# Designing a minibinder against an Arthrobacter DUF448 protein

The target is a DUF448 domain-containing protein from Arthrobacter.

Target sequence: MAKNAVAEEFETADANQAVRTCIGCRKKADRLQLVRVVRSTNSSGELEALVDVLRRMPGRGAWLHPHPDCWKLAIKRRAIGRALPGVTAISEVESFAQNSLEQGETT

Starting binder: QQQQQQQQGEEEEEERRQRRFLIRIYLRVFRRYQQELERAEGRNDPDAVRFYRIALAILRRELAQARQQQ

Structure prediction before any mutation:
């Protein structure tokens, strides 16, 4: 019991720069707990939102919890376009927000 | 006591939902990155080819790990 209290106090020394705000629910979280989305140009020349698994793609990032509710909120509130100016193609983000049962039906 | 077991069961179910959602994201992203790799190869862009090859390798590992924890 007392050992756990000391261990918790032990970790107060600032990992402060790793925090990001989820654009869906607007709660702060460690960026390692969030999915990064960036602006990218697709093959049609449109600006789109693209998931950046490596967190290394250049440019401004938006951050989302890996929860469908956060992705639905981000779409409903148009938060992706606010966080990533110029993005007009969000169909990939929309597909993640759905509980899609038809993923194998695409051509 | 039963409330605590219910809470733990609800937390385990939420973790499973998050894992399933993350797998769905990674599967879509894997397919998208394959398309980006093909496009980079077609336009002779070696920096993009290298980037997407590494990204696909890492993503494949992440998918395997996520499936093990189901």
């Amino acid at each position: 019991m007392a050992k756990n209290a000391v261990a918790e106090e032990f970790e107060t020394a600032d990992a402060n720069q790793a925090v990001r705000t989820c654009i869906g629910c607007r709660k702060k979280a460690d960026r390692l707990q969030l999915v990064r989305v960036v602006r990218s140009t697709n093959s049609s020349g449109e600006l789109e939102a693209l998931v950046d698994v490596l967190r290394r793609m250049p440019g401004r990032g938006a951050w989302l919890h890996p929860h469908p509710d956060c992705w639905k909120l981000a779409i409903k509130r148009r938060a992706i376009g606010r966080a990533l100016p110029g993005v007009t193609a969000i169909s990939e983000v929309e597909s993640f927000a759905q509980n899609s049962l038809e993923q194998g039906e695409t051509t | 006591q039963q409330q605590q077991q219910q809470q733990q069961g609800e937390e385990e179910e939420e973790e499973r939902r998050q894992r399933r959602f993350l797998i769905r994201i990674y599967l879509r992203v894997f397919r998208r990155y394959q398309q980006e790799l093909e496009r980079a190869e077609g336009r002779n862009d070696p920096d993009a080819v290298r980037f997407y090859r590494i990204a696909l390798a890492i993503l494949r590992r992440e998918l395997a790990q996520a499936r093990q924890q189901q």

All structures here are computer models, and every effect on binding is predicted from those models rather than measured.

## 1. Arginine 32 to alanine

Changing arginine 32 to alanine, in the binder's first helix, is expected to reduce affinity sharply. In the starting design, Arg32 forms a salt bridge with the target's Glu48 and lies against its Leu50. Alanine has neither the charge nor the reach for this, and the model cannot place the variant on the target with confidence. That suggests Arg32 helps anchor the binder. The starting design remains the baseline.

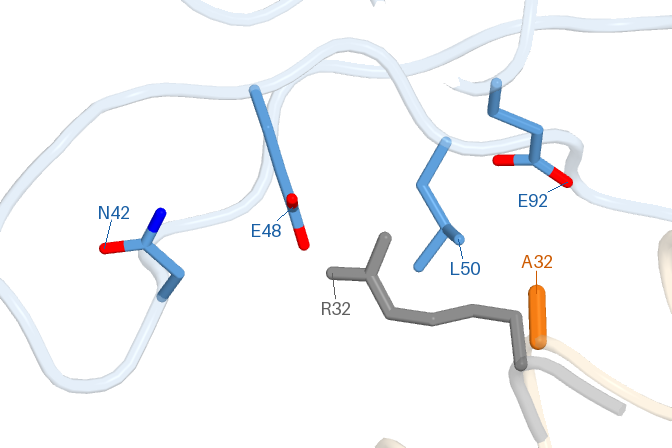
Arginine 32 to alanine, with the old side chain in gray, the new one in orange, and target residues Asn42, Glu48, Leu50 and Glu92 in blue. Dashes in these pictures mark polar contacts in a single prediction; only those that persist from model to model count as bonds in the text.

## 2. Isoleucine 58 to glutamate

With isoleucine 58 changed to glutamate in the second helix, the binder is more likely to bind, by the model. Ile58 rests against the target's Leu54. Glu58 keeps that contact and adds a salt bridge to Arg56 in the same target loop. The likely advantage is that glutamate suits both neighbors, with a short hydrocarbon stem for the leucine and a negative tip for the arginine. This variant becomes the baseline.

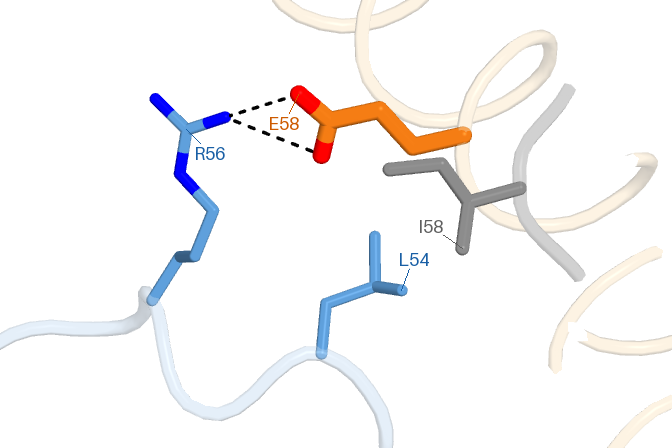
Isoleucine 58 to glutamate, beside the target's Leu54 and Arg56.

## 3. Isoleucine 25 to leucine

Swapping isoleucine 25 for leucine in the first helix leaves predicted affinity about the same. Ile25 sits among the target's hydrophobic Val35, Val53, Trp71 and Phe96. Leucine, the same size but branched farther from the backbone, trades Val53 for Val51 and keeps the rest.

The binder also shifts. Its Arg32 gives up a hydrogen bond to the target's Val51 backbone and pairs with Glu48, while its Tyr33 gains hydrogen bonds to the backbone of Val51 and Val53. These exchanges seem to cancel out, and the baseline keeps isoleucine.

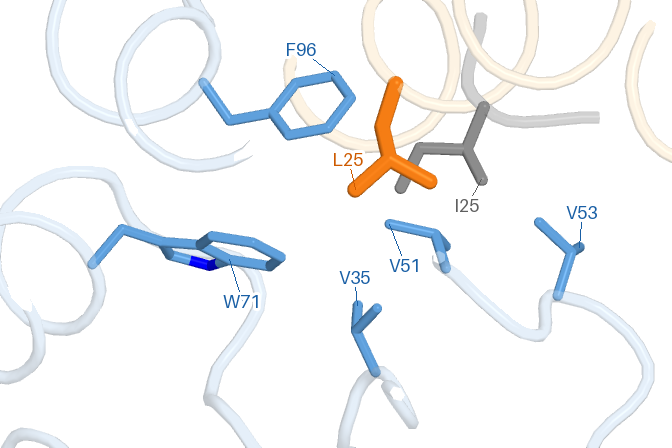
Isoleucine 25 to leucine, among the target's Val35, Val51, Val53, Trp71 and Phe96.

## 4. Phenylalanine 21 to histidine

Changing phenylalanine 21 to histidine, also in the first helix, makes little difference to expected affinity. Phe21 contacts the target's Pro66, Pro68, Trp71 and Phe96. The smaller, more polar histidine keeps the prolines and reaches His67, but loses Trp71 and Phe96.

As the binder repositions, its Ile25 moves from Val35 to Pro66, its Arg32 forms a salt bridge with Glu48, and its Tyr33 replaces Arg32 in hydrogen bonding to the Val51 backbone. This rearrangement may offset the lost aromatic contacts. The change is not carried forward.

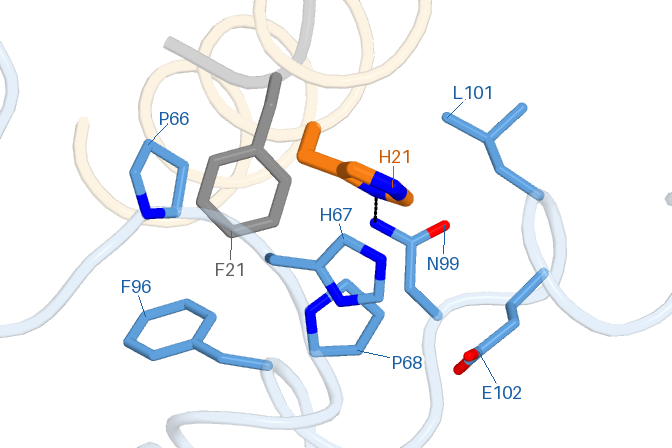
Phenylalanine 21 to histidine, near the target's Pro66, His67, Pro68 and Phe96.

## 5. Arginine 32 to lysine

The model rates the binder less likely to bind when arginine 32 is changed to lysine. In the current baseline, Arg32 lies along the target's Leu50, hydrogen bonds to the Val51 backbone and forms a salt bridge with Glu92. Lysine retains only the salt bridge. Elsewhere, the binder's Arg24 loses the target's Phe96, and Ile25 loses Val35.

Positive charge alone thus appears insufficient. Arginine's broad, flat tip can engage several partners at once, which lysine does less well and alanine cannot do at all. Arg32 stays.

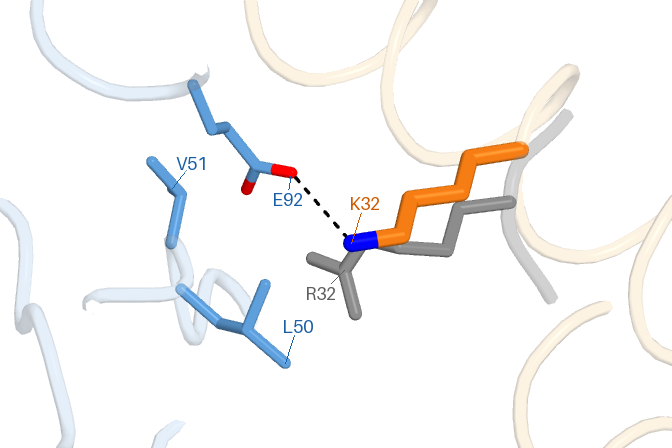
Arginine 32 to lysine, beside the target's Leu50, Val51 and Glu92.

## 6. Leucine 22 to methionine

Changing leucine 22 to methionine in the first helix is expected to enhance affinity. Leu22 only grazes the target's Val35, whereas Met22 settles against both Val35 and Pro66. Methionine's longer, flexible chain probably bridges a hydrophobic gap that leucine leaves open. In the second helix, the binder's Phe51 also gains contact with the target's Arg56. The new baseline carries both Met22 and Glu58.

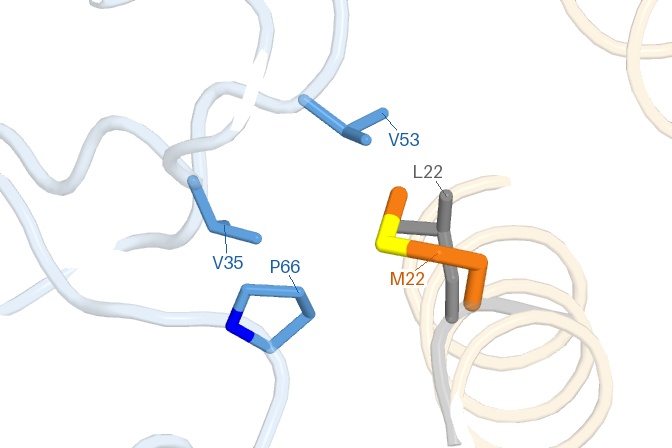
Leucine 22 to methionine, near the target's Val35, Val53 and Pro66.

## 7. Phenylalanine 21 to tyrosine

Going from phenylalanine 21 to tyrosine makes the binder much less likely to bind, by the model. Phe21 now touches the target's Pro66, His67, Pro68, Trp71 and Phe96. Tyrosine adds a hydrogen bond to the Phe96 backbone but loses Trp71.

The binder's Ile25 also separates from Val35 and Val53, its Arg24 leaves Phe96, and its Glu36 comes near the target's similarly charged Glu48. Tyr33 gains hydrogen bonds to the target backbone, yet these do not rescue the variant. Accommodating the extra hydroxyl may disturb the surrounding hydrophobic fit. The baseline is unchanged.

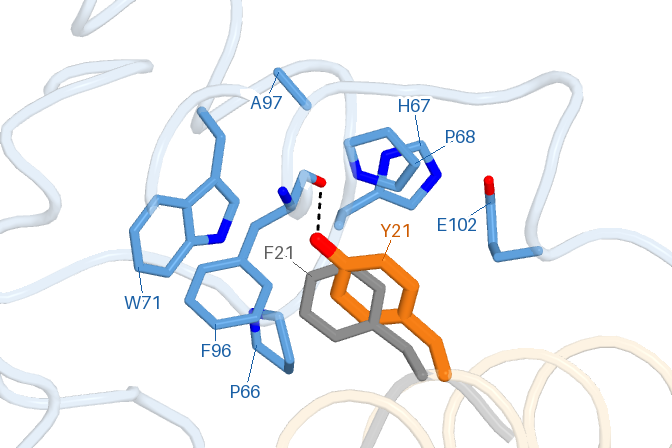
Phenylalanine 21 to tyrosine, near the target's Pro66, His67, Pro68, Trp71 and Phe96.

## 8. Phenylalanine 21 to histidine, with Met22

On the baseline containing Met22, changing phenylalanine 21 to histidine is expected to reduce affinity. His21 again touches the target's Pro66, His67 and Pro68 while missing Trp71 and Phe96, and the binder again shifts. Its Arg24 loses both Phe96 and a hydrogen bond to the Ser95 backbone. Ile25 trades Val35 for Pro66, and Tyr33 gains hydrogen bonds to the target backbone.

This change was neutral in variant 4. Perhaps the baseline with Met22 has more to lose from being displaced, so tolerance in one background need not transfer to another. Phe21 is retained.

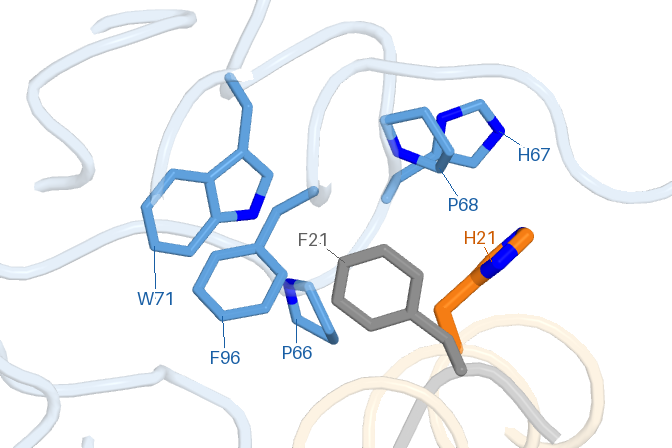
Phenylalanine 21 to histidine, with the target's Pro66, His67, Pro68, Trp71 and Phe96.

## 9. Isoleucine 25 to leucine, with Met22

Predicted affinity falls when isoleucine 25 is changed to leucine on the present baseline. Ile25 contacts the target's Val35, Val53 and Phe96. Leu25 gives up Val53 and picks up Val51 and Trp71, while the binder's Tyr33 gains hydrogen bonds to the target backbone.

The cost may lie in the second helix, where Glu58 loses its salt bridge to the target's Arg56 and Leu59 loses Leu54. Neither loss accompanies the neutral result in variant 3. The baseline keeps Ile25.

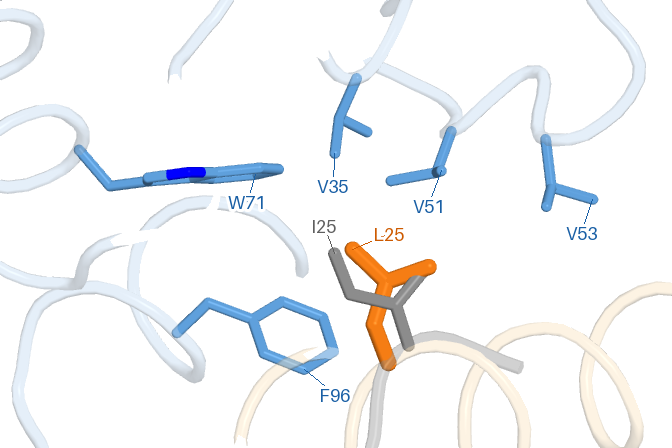
Isoleucine 25 to leucine, surrounded by the target's Val35, Val51, Val53, Trp71 and Phe96.

## 10. Arginine 28 to tyrosine

Changing arginine 28 to tyrosine in the first helix leaves the binder about as likely to bind, by the model. Arg28 leans on the target's Phe96, and Tyr28 does the same while also touching Glu92. Either a long side chain or an aromatic ring seems able to cover this spot, with no evident need for positive charge. The change is not adopted.

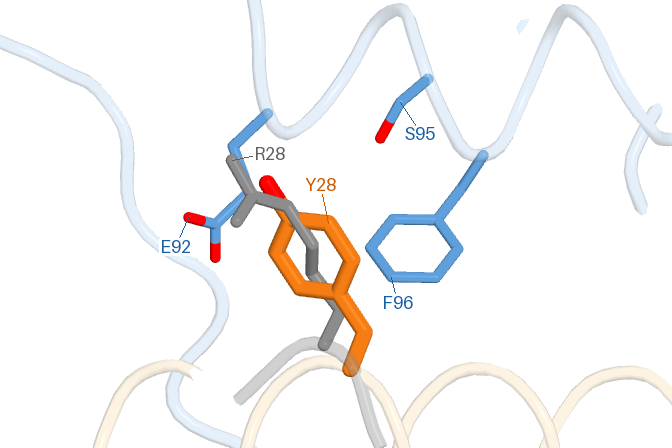
Arginine 28 to tyrosine, beside the target's Glu92, Ser95 and Phe96.

## 11. Phenylalanine 21 to glutamate

A change from phenylalanine 21 to glutamate is expected to reduce affinity. Like histidine, glutamate keeps the target's Pro66, His67 and Pro68, loses Trp71 and Phe96, and shifts the binder. Some contacts appear elsewhere, but the binder's Arg24, Ile25 and Phe51 lose the target's Phe96, Val53 and Arg56, respectively.

A carboxylate is probably a poor match for this largely nonpolar site. Every replacement for Phe21 loses Trp71, although that does not explain why their outcomes differ in size. The baseline stands.

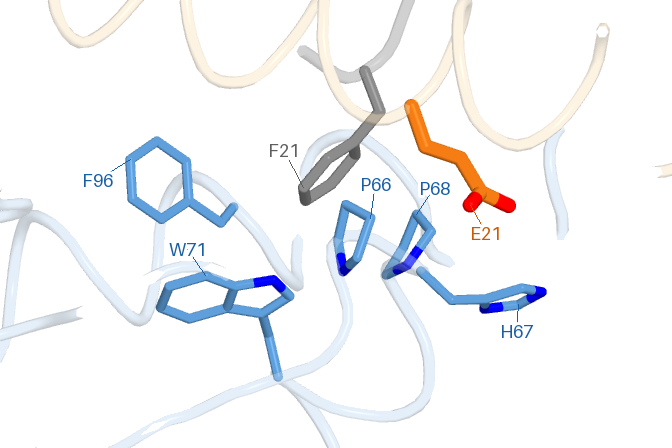
Phenylalanine 21 to glutamate, near the target's Pro66, His67, Pro68, Trp71 and Phe96.

## 12. Glutamate 38 to arginine

Expected affinity is essentially unchanged by switching glutamate 38 to arginine in the first helix. Neither side chain makes a consistent contact with the target, which probably explains why even a charge reversal matters so little. Glu38 stays in the baseline.

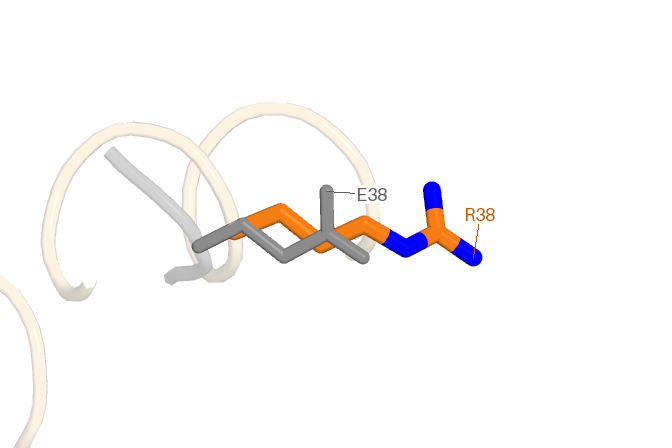
Arginine replacing glutamate at binder position 38, with no target residue close enough to be shown.

## 13. Arginine 24 to tryptophan

Changing arginine 24 to tryptophan in the first helix is expected to reduce affinity greatly. Arg24 lies against the target's Phe96 and hydrogen bonds to the backbone of Ser95. Trp24 touches Ser95, Phe96 and Asn99, but the hydrogen bond is gone. A rigid, bulky ring may be unable to replace arginine's flexible reach to the backbone, though the contacts do not fully explain so large a drop. The variant is set aside.

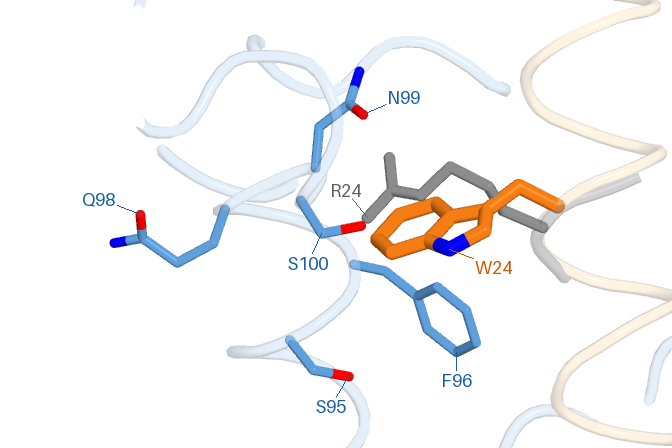
Arginine 24 to tryptophan, beside the target's Ser95, Phe96 and Asn99.

## 14. Phenylalanine 51 to tyrosine

The model finds the binder about equally likely to bind with phenylalanine 51 changed to tyrosine in the second helix. Phe51 rests against the target's Arg56 and Met57, while Tyr51 only brushes Arg56. Since that loss has little predicted cost, these contacts appear secondary. The baseline keeps phenylalanine.

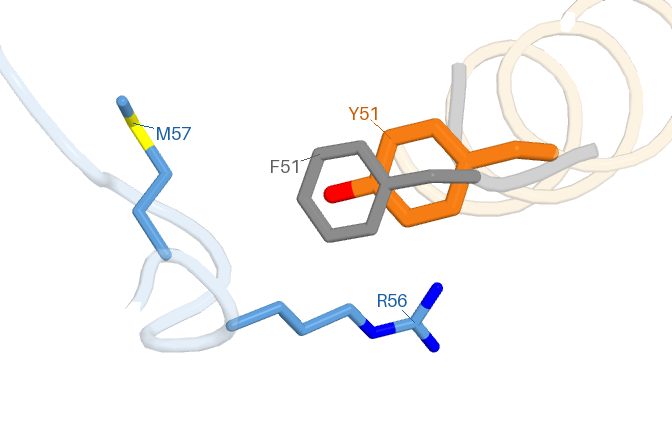
Phenylalanine 51 to tyrosine, next to the target's Arg56 and Met57.

## 15. Isoleucine 25 to tryptophan

Changing isoleucine 25 to tryptophan makes the binder far less likely to bind, by the model. Ile25 fits among the target's Val35, Val53 and Phe96, but with tryptophan no reliable bound arrangement emerges. The double ring is probably too large for a space where even the equally sized leucine rearranges the contacts. Isoleucine remains.

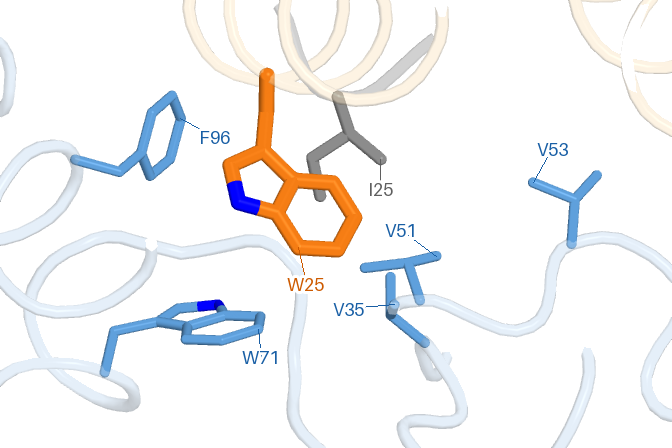
Isoleucine 25 to tryptophan, among the target's Val35, Val51, Val53, Trp71 and Phe96.

## 16. Methionine 22 to alanine

A large loss of affinity is expected from changing methionine 22 to alanine. Met22 reaches the target's Val35 and Pro66, whereas alanine makes no lasting target contact. The binder's Ile25 also loses Val53, which Leu59 now touches. Methionine ranks above leucine and far above alanine, suggesting that hydrophobic reach matters here. Met22 is kept.

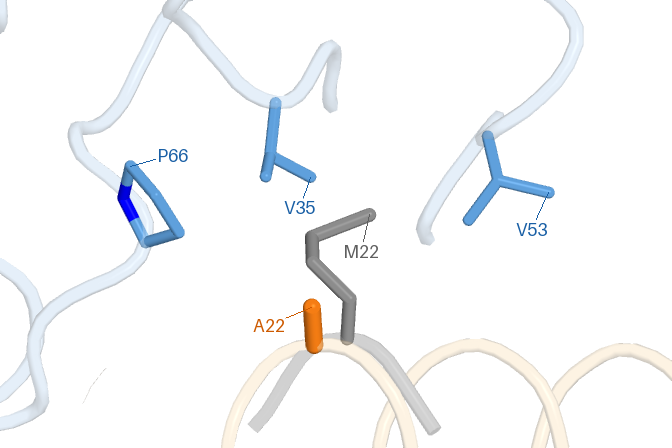
Methionine 22 to alanine, near the target's Val35, Val53 and Pro66.

## The final design

The best design is variant 6, which combines isoleucine 58 to glutamate with leucine 22 to methionine. Its modelled interface is confident, and it is predicted to be far more likely to bind than the starting design.

Final binder: QQQQQQQQGEEEEEERRQRRFMIRIYLRVFRRYQQELERAEGRNDPDAVRFYRIALAELRRELAQARQQQ

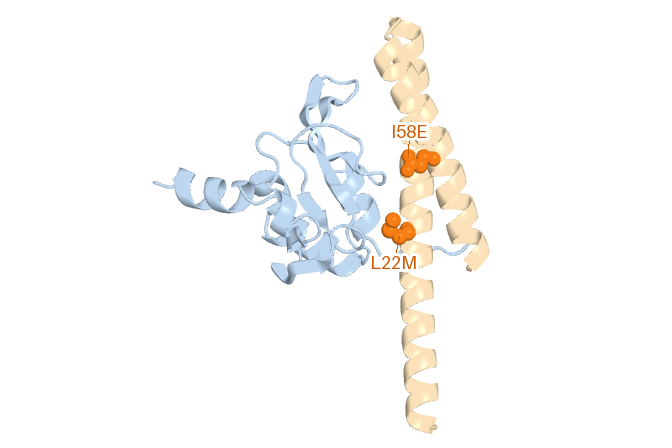
The final complex, with the target in pale blue, the binder in pale orange, and the changed side chains Met22 and Glu58 as orange spheres.

## What this target wants from a binder

The predictions favor a closely fitted hydrophobic center on the binder's first helix. That means phenylalanine at 21 against the target's Pro66, Pro68, Trp71 and Phe96, methionine at 22 reaching Val35 and Pro66, and isoleucine at 25 among Val35, Val53 and Phe96. The binder's Tyr26 and Val29 also cover Val53, but are untested.

Around this center, the model favors arginine at 24 for the target's Ser95 backbone, and at 32 for Glu48, Glu92 and Leu50. On the second helix, it prefers glutamate at 58, lying against Leu54 and pairing with Arg56. Positions 28, 38 and 51 each tolerate the single alternative tried.

The predictions argue against polar groups at 21, tryptophan at 24 or 25, alanine at 22 or 32, and lysine at 32. Even histidine at 21 and leucine at 25, neutral at first, are expected to reduce affinity once Met22 is in place.